Side-chain substitutions in a minibinder against RidA

The target was the enamine deaminase RidA from Rhodobacterales.

Target sequence: MNRTIQTNKAPPSFSAYSQAVEVPAHARTVYVSGQVGADADGRIPEDPETQHVLAWRNVFAILEAAGMAKTDIVDVFAIVTSQEGVKTFREVRDRMFDGHLACSTIMIAGLASPDWKIEIAVRAARVD

Starting minibinder sequence: SRFERLVKKLEKLMKKAAKLAKKAAKSGNKEIAQRAEGLYNRMLQYLENAEDDDDEALAYFELAVKVYAKELEKLEKSFEKSQ

A model of the two together, with the target as the first chain:
Amino acid sequence: MNRTIQTNKAPPSFSAYSQAVEVPAHARTVYVSGQVGADADGRIPEDPETQHVLAWRNVFAILEAAGMAKTDIVDVFAIVTSQEGVKTFREVRDRMFDGHLACSTIMIAGLASPDWKIEIAVRAARVD
Amino acid sequence: SRFERLVKKLEKLMKKAAKLAKKAAKSGNKEIAQRAEGLYNRMLQYLENAEDDDDEALAYFELAVKVYAKELEKLEKSFEKSQ
Repeated sequence: MNRTIQTNKAPPSFSAYSQAVEVPAHARTVYVSGQVGADADGRIPEDPETQHVLAWRNVFAILEAAGMAKTDIVDVFAIVTSQEGVKTFREVRDRMFDGHLACSTIMIAGLASPDWKIEIAVRAARVD
Repeated sequence: SRFERLVKKLEKLMKKAAKLAKKAAKSGNKEIAQRAEGLYNRMLQYLENAEDDDDEALAYFELAVKVYAKELEKLEKSFEKSQ
């Protein structure tokens, strides 16, 4: 099983993420390419929160195809385009993760299209 | 000691989070219940791994207690609005 690590010898996590996650030596790993908030028709909704929800749903669908679940996510790298996007990211993640904790990095940057408000890449690991 | 006082503060927050999880579950608010349980588990793991080491480690512990208190307060407010 993946193991979360917490210590008071470094700054605490400032939101719902883990300072580190230890992956067992024999775990298989899956890297999910950055997912944007595209729907089944390839459209990008205008509402940023809807894009966040879709991006996570796309990540989860890809993990399911790899025989994994959201609880196998060990690392999240997210790009949002604004400070408001950081708040939305934390709220949606907390809602959709059901208390699961992964490592997390979030960056504010421009994305490949001005319409994209979020992109999420994850690493997942599990011992079968 | 400073360490013991921080432990007591954290344990108090943990009791509040457990209470919130129970209340939210009884109300049928699964989202808040799961988030409160998650916050409880974060605090428990932090407590289990916290060390009475040096002043810097105690300062980080104090910051953690402040962060958890703030997160709990936000979650409590979200629950109240959902009632």

Everything said here about binding, structures and outcomes alike, comes from computed predictions and not from measurement.

The first design put aspartate in place of the binder's Glu31 and leucine in place of its Tyr68. It was a poorer predicted binder than the starting sequence, which remained the incumbent, the best design so far. Glu31, in the binder's second helix, had rested against target Arg95, while Tyr68, in the third, had hydrogen-bonded to target Gln6. Aspartate has less reach and leucine cannot form that bond, but no reliable pose emerged to show which mattered.

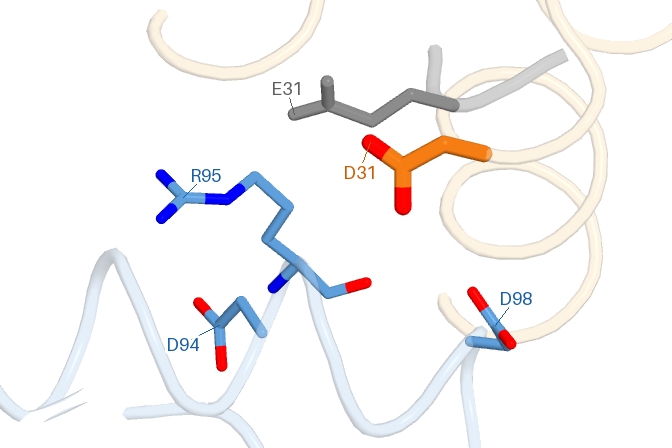
Aspartate in place of Glu31 near target Asp94, Arg95 and Asp98, with the old side chain gray, the new one orange and target residues blue. Each close-up shows one of several predicted models, with close polar atoms joined by dashes; only those that persist from model to model count as bonds in the text.

Glutamate in place of Asp53, in a binder loop, left predicted binding about the same, and the incumbent stood. The longer side chain no longer packed against target Lys9 but kept the salt bridge to it, suggesting that either acid could serve.

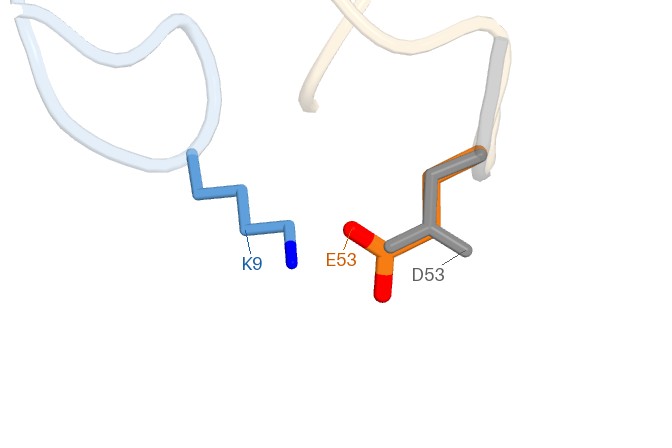
Glutamate in place of Asp53, with target Lys9.

With valine in place of Gln45 and lysine in place of Tyr46, both in the second helix, the modelled interface deteriorated. Gln45 had packed against and hydrogen-bonded to target Thr4 and Gln6, and Tyr46 had lain against target Gln6 and Asn8. The pair removed both a hydrogen-bonding amide and an aromatic face, and the complex could not be placed with confidence.

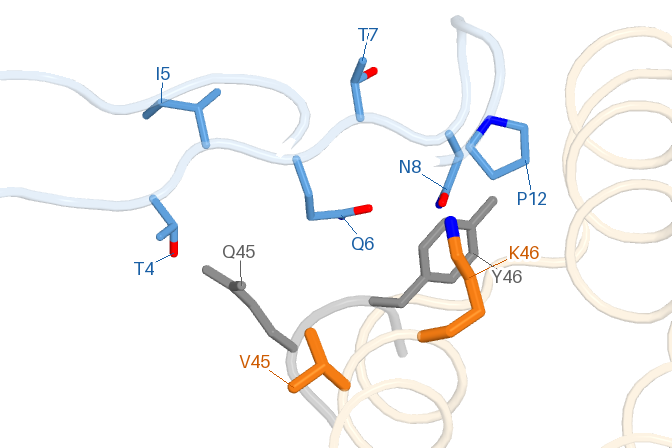
Valine in place of Gln45 and lysine in place of Tyr46, with target residues Thr4 through Asn8 and Pro12.

Arginine in place of Glu31, together with leucine in place of Phe61, was disfavored by the calculation. Arg31 still packed against target Arg95, but now brought like charges together, a plausible source of the penalty. Position 61 only grazed target Asn8 with either side chain, although an effect on the binder's own fold could not be excluded. Binder Gln34 also lost its packing against target Asp98.

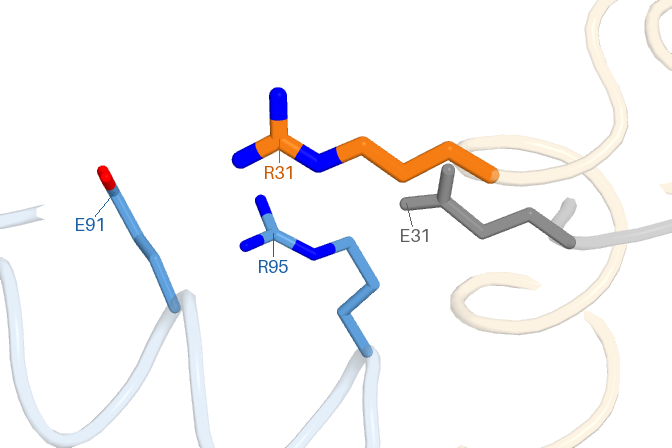
Arginine in place of Glu31, with target Glu91 and Arg95.

The next design carried lysine in place of Arg35 and phenylalanine in place of Arg42. Predicted binding was essentially unchanged, and neither was retained. Position 35 stayed at the fringe of the interface, near target Asp94. Phe42 gave up arginine's hydrogen bond to the backbone of target Ser15, but kept the contact with target Leu101 and added packing against target Gln6. A positive charge therefore seemed dispensable at position 42.

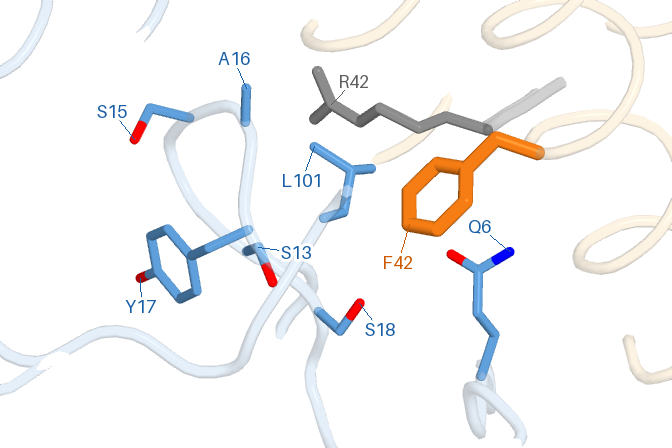
Phenylalanine in place of Arg42, with target residues including Gln6, Ser15 and Leu101.

Tyrosine in place of Arg35 and valine in place of Ala64 made a much poorer predicted binder. Arg35 had only brushed target Asp94, whereas Ala64, in the third helix, had sat directly against target Pro12. A branched side chain may have been too large for that spot, but with no dependable pose and tyrosine introduced alongside, this remained an inference.

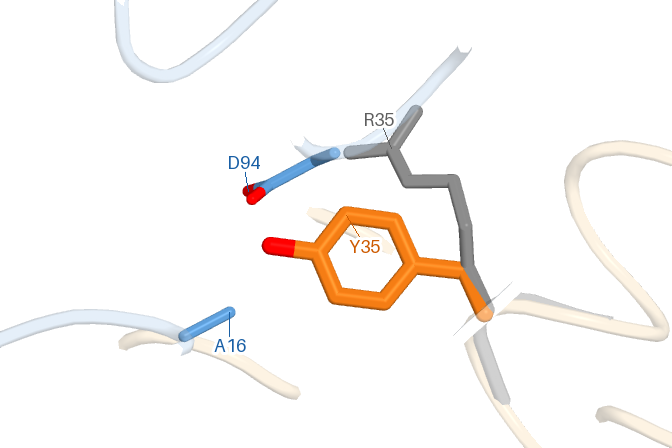
Tyrosine in place of Arg35, overlaid on the incumbent's pose, with target Ala16 and Asp94.

When tryptophan was put in place of Tyr60 and lysine in place of Ser78, the modelled interface improved, and this design became the incumbent. Tyr60 had covered the target loop from Asn8 to Pro11; Trp60 lay farther along it, on Ala10, Pro11 and Pro12. Proline rings stack well against aromatic faces, and the indole offers a broad one. Farther down the third helix, Lys78 formed a salt bridge with target Glu91, where serine had made no lasting contact. Either substitution could have supplied the gain.

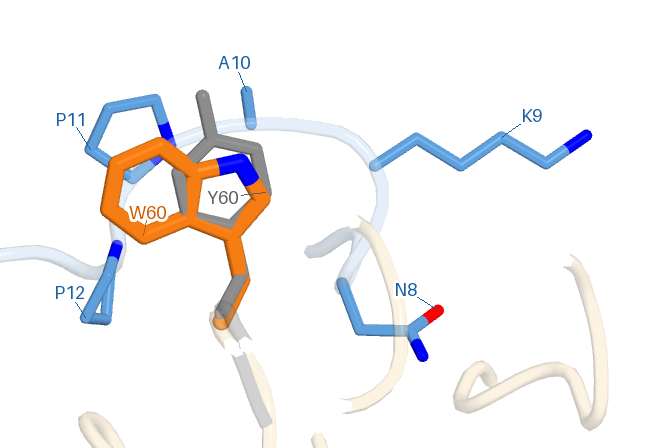
Tryptophan in place of Tyr60, with target Asn8, Lys9, Ala10, Pro11 and Pro12.

Predicted binding was far weaker with arginine in place of Glu31 and methionine in place of Ala64. No trustworthy pose was found. Arginine would again have faced target Arg95, and methionine would have needed room where alanine met target Pro12. Both designs that enlarged position 64 thus fared very badly, consistent with a tight fit, though each had a second substitution.

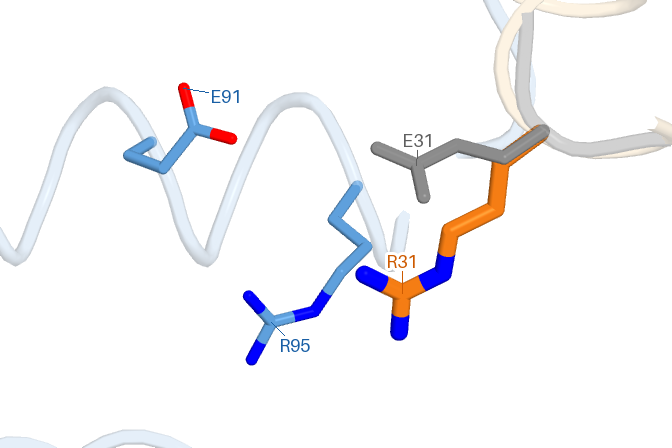
Arginine in place of Glu31, overlaid on the incumbent's pose, with target Glu91 and Arg95.

Glutamine in place of Arg35 and isoleucine in place of Val67 were neither favored nor disfavored, so the incumbent was kept. Ile67 packed against target Phe14 as valine had, with no evident benefit from its extra carbon. In the incumbent, Arg35 had come to form a salt bridge with target Glu91 and to pack against target Asp94; glutamine made only glancing contact with that target helix.

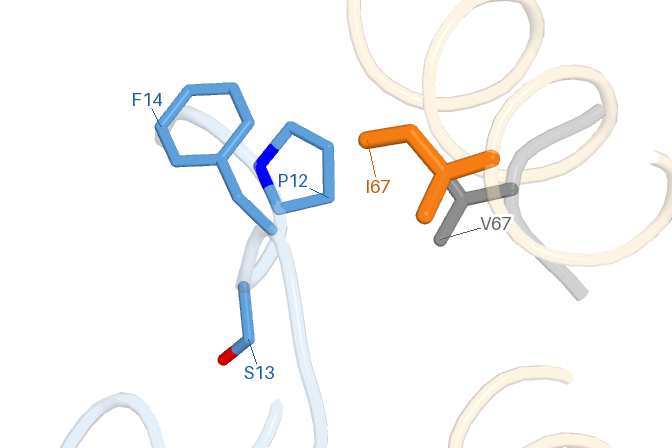
Isoleucine in place of Val67, with target Pro12, Ser13 and Phe14.

Pairing asparagine in place of Gln34 with glutamine in place of Arg35 produced no appreciable change in predicted binding, and the pair was not adopted. The shorter Asn34 largely withdrew from target Asp98, and target Glu91 lost its salt bridges to both binder positions 35 and 78. These ion pairs apparently contributed little, as is common where water competes for the charges.

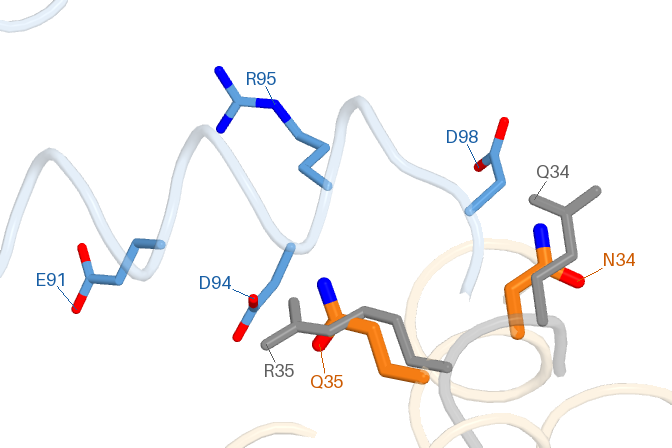
Asparagine in place of Gln34 and glutamine in place of Arg35, with target Glu91, Asp94, Arg95 and Asp98.

Glutamine in place of Arg35, on its own, gave about as good a predicted binder as the incumbent, which stayed. The salt bridge to target Glu91 and the packing on target Asp94 were again lost, so arginine was evidently not needed. Binder Glu31 also ceased to lie close to the like-charged Glu91, which may have offset some of the loss.

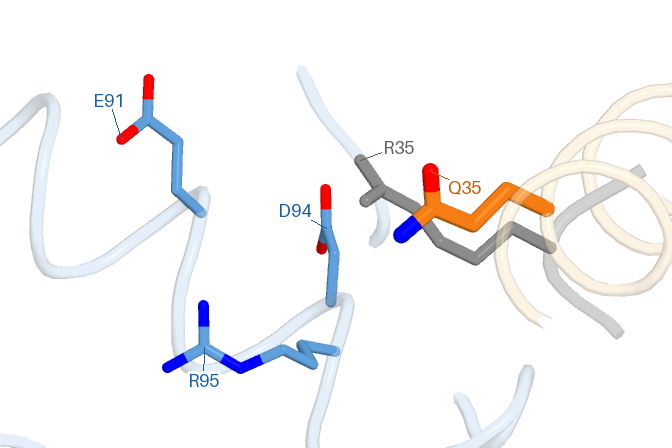
Glutamine in place of Arg35, with target Glu91, Asp94 and Arg95.

The calculation disfavored threonine in place of Glu51 combined with alanine in place of Trp60. Thr51, in the binder loop, kept the backbone hydrogen bond to target Asn8 and added another bond to that residue, but lost the salt bridge to target Lys9. Ala60 reached only Asn8, giving up the packing on target Ala10, Pro11 and Pro12. Loss of the aromatic cover was a likely cost, though it could not be separated from loss of the charge.

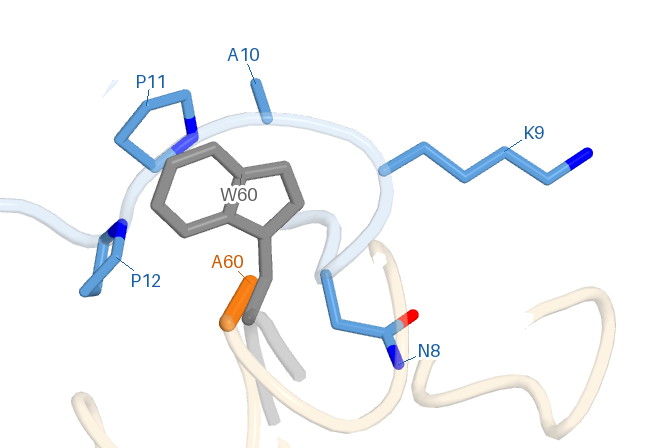
Alanine in place of Trp60, with the target loop from Asn8 to Pro12.

Asparagine in place of Gln34 and isoleucine in place of Leu58 yielded a better predicted binder, and both were carried forward in a new incumbent. The contacts offered little explanation. Asn34 packed against target Asp98 as glutamine had, and Ile58, in the third helix, scarcely met target Asn8. Binder Glu71 gained packing against target Ser15, so a small adjustment in how the helices sat may have been involved.

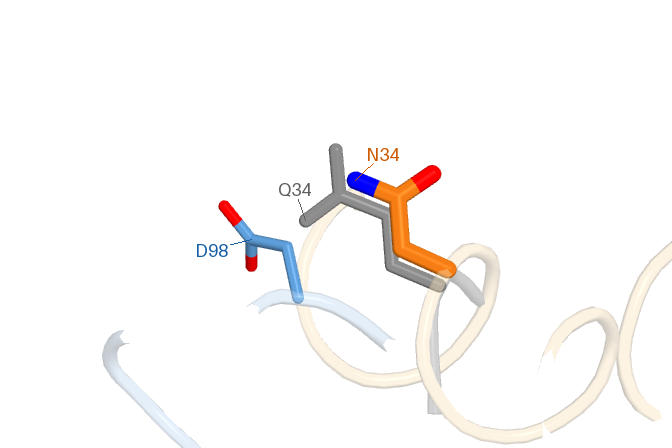
Asparagine in place of Gln34, with target Asp98.

With glutamine in place of Glu31, the modelled interface neither improved nor deteriorated, and glutamate was kept. Gln31 preserved the packing against target Arg95 and removed a negative charge near target Glu91. Binder Asn34 gained a hydrogen bond to target Asp98, while binder Arg35 and Lys78 lost their salt bridges to Glu91. Position 31 evidently did not require a negative charge, at least when the side chain kept its length.

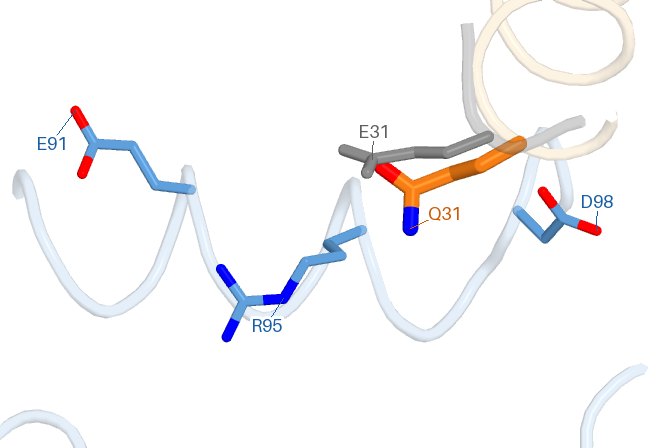
Glutamine in place of Glu31, with target Glu91, Arg95 and Asp98.

Aspartate in place of Glu31 and threonine in place of Glu71 weakened predicted binding. Asp31 no longer packed against target Arg95 and instead lay near the like-charged target Asp98. Thr71, in the third helix, lost the contact that glutamate had made with target Ser15. Both shortened side chains had let go of their partners, and either could have been responsible.

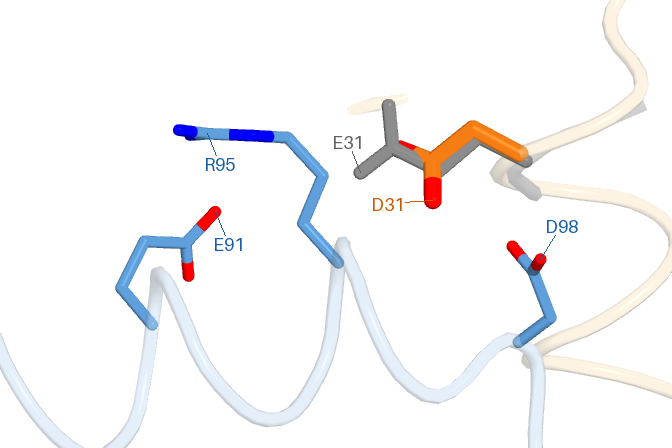
Aspartate in place of Glu31, with target Glu91, Arg95 and Asp98.

A design with leucine in place of Arg42 and serine in place of Ala57 was favored by the calculation and succeeded the incumbent. Leu42 dropped the hydrogen bonds to target Gln6 and Ser15 but still packed against target Leu101, a nonpolar pairing that may have spared the cost of partly burying a charge. Ser57, in the third helix, kept alanine's packing and backbone hydrogen bond with target Asn8. Elsewhere, binder Asn34 hydrogen-bonded to target Asp98 and binder Tyr46 gained contact with target Thr7. Neither substitution was tested alone.

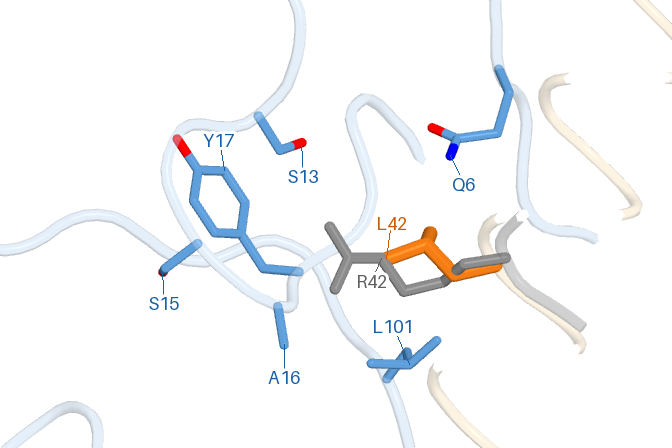
Leucine in place of Arg42, with target residues including Gln6, Ser15, Ala16 and Leu101.

Threonine in place of Asn34 and aspartate in place of Leu42 caused the modelled interface to deteriorate sharply. Thr34 still touched target Asp98 but lost the hydrogen bond. Asp42 gained hydrogen bonding to target Gln6, yet set a carboxylate against target Leu101. Arginine, phenylalanine and leucine can each offer that residue a stretch of hydrocarbon, whereas aspartate holds its charge close to the backbone. The cost of stripping water from it may have outweighed the new bonding.

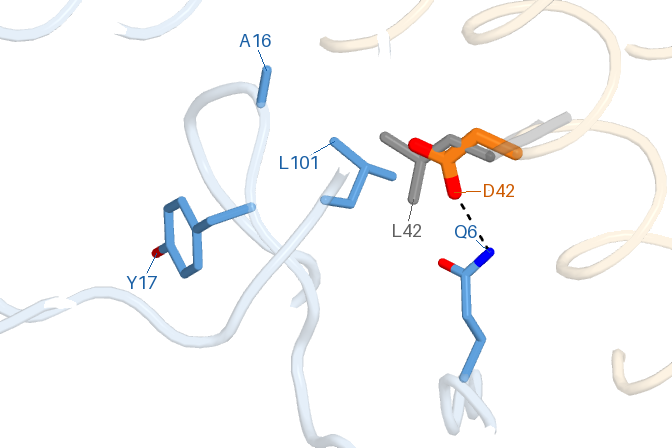
Aspartate in place of Leu42, with target Gln6, Ala16, Tyr17 and Leu101.

Tryptophan in place of Lys30 and asparagine in place of Glu71 gave a poorer predicted binder. Position 30, in the second helix, stayed marginal to target Asp98 despite the large ring. Asn71 removed a negative charge near target Asp94 but only skimmed target Phe14 and Ser15, and binder Tyr68 lost its hydrogen bond to target Gln6. As with threonine, the result suggested that reach mattered at position 71.

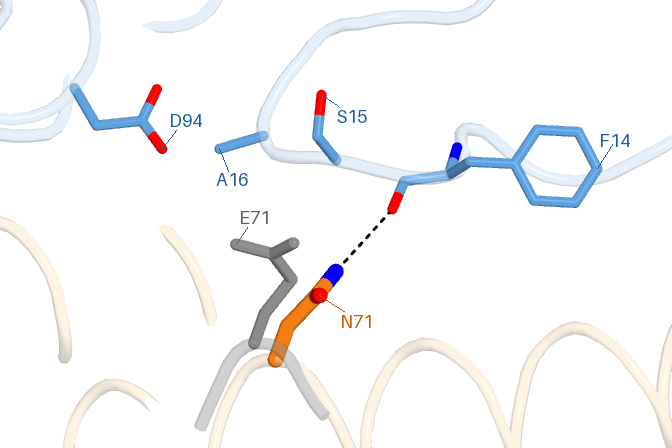
Asparagine in place of Glu71, with target Phe14, Ser15, Ala16 and Asp94.

Predicted binding was stronger with threonine in place of Gln45, and this single substitution was retained. Thr45 gave up the hydrogen bonds to target Thr4 while still packing against Thr4 and Gln6. Binder Leu42 now also met target Gln6, Ala16 and Tyr17, so the smaller neighbor may have allowed a closer fit. The similarly shaped valine had been disfavored earlier, but it lacked the hydroxyl and came with the loss of Tyr46, in a binder that still had Arg42.

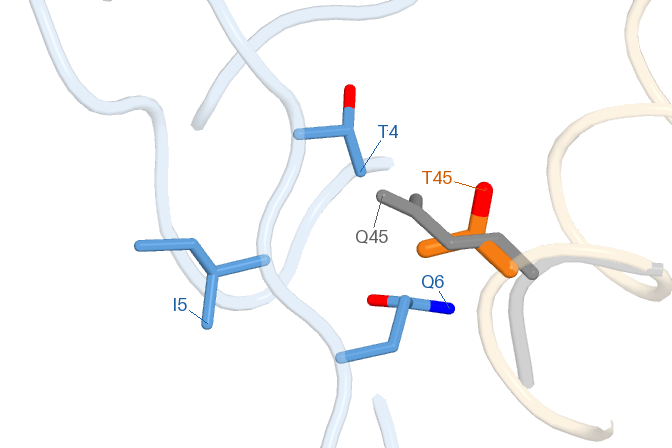
Threonine in place of Gln45, with target Thr4, Ile5 and Gln6.

This design was the best overall, a far better predicted binder than the start, with a confidently modelled interface. It carried Asn34, Leu42, Thr45, Ser57, Ile58, Trp60 and Lys78.

Final minibinder sequence: SRFERLVKKLEKLMKKAAKLAKKAAKSGNKEIANRAEGLYNLMLTYLENAEDDDDESIAWFELAVKVYAKELEKLEKKFEKSQ

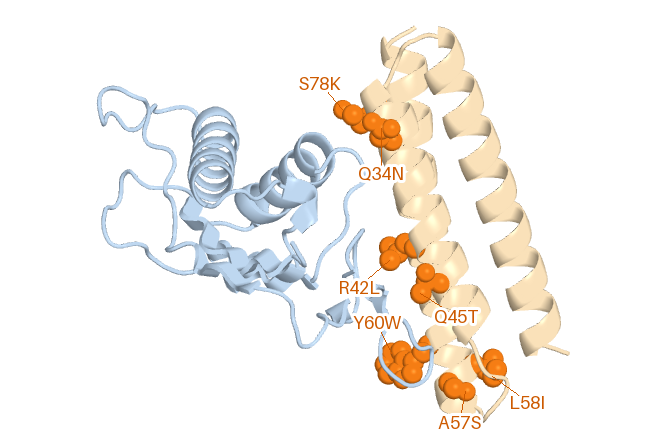
The whole final complex, with the target pale blue, the binder pale orange and the side chains that differ from the start as orange spheres.

The predictions favored a binder that fitted closely along the target's N-terminal stretch, from Thr4 to Tyr17. They favored leucine at binder position 42 against target Leu101, Ala16 and Tyr17, a compact threonine at 45, and a broad aromatic ring at 60 over target Pro11 and Pro12. The best designs kept alanine at 64 against Pro12, a branched aliphatic residue at 67 against target Phe14, and tyrosines at 46 and 68 beside target Gln6. Binder positions 51 and 57 held target Asn8 through backbone hydrogen bonds, acids at 51 and 53 paired with target Lys9, and Asn34 bonded to target Asp98. Glutamate or glutamine suited position 31 beside target Arg95, while the salt bridges to target Glu91 appeared optional.

The calculation disfavored designs with aspartate at 42, larger residues at 64, alanine at 60, arginine or aspartate at 31, shorter residues at 71, or loss of either interface tyrosine at 46 or 68. Each of these came with a second substitution, so the individual cautions remain inferences. Overall, close packing appeared to count for more in predicted binding than additional hydrogen bonds or ion pairs.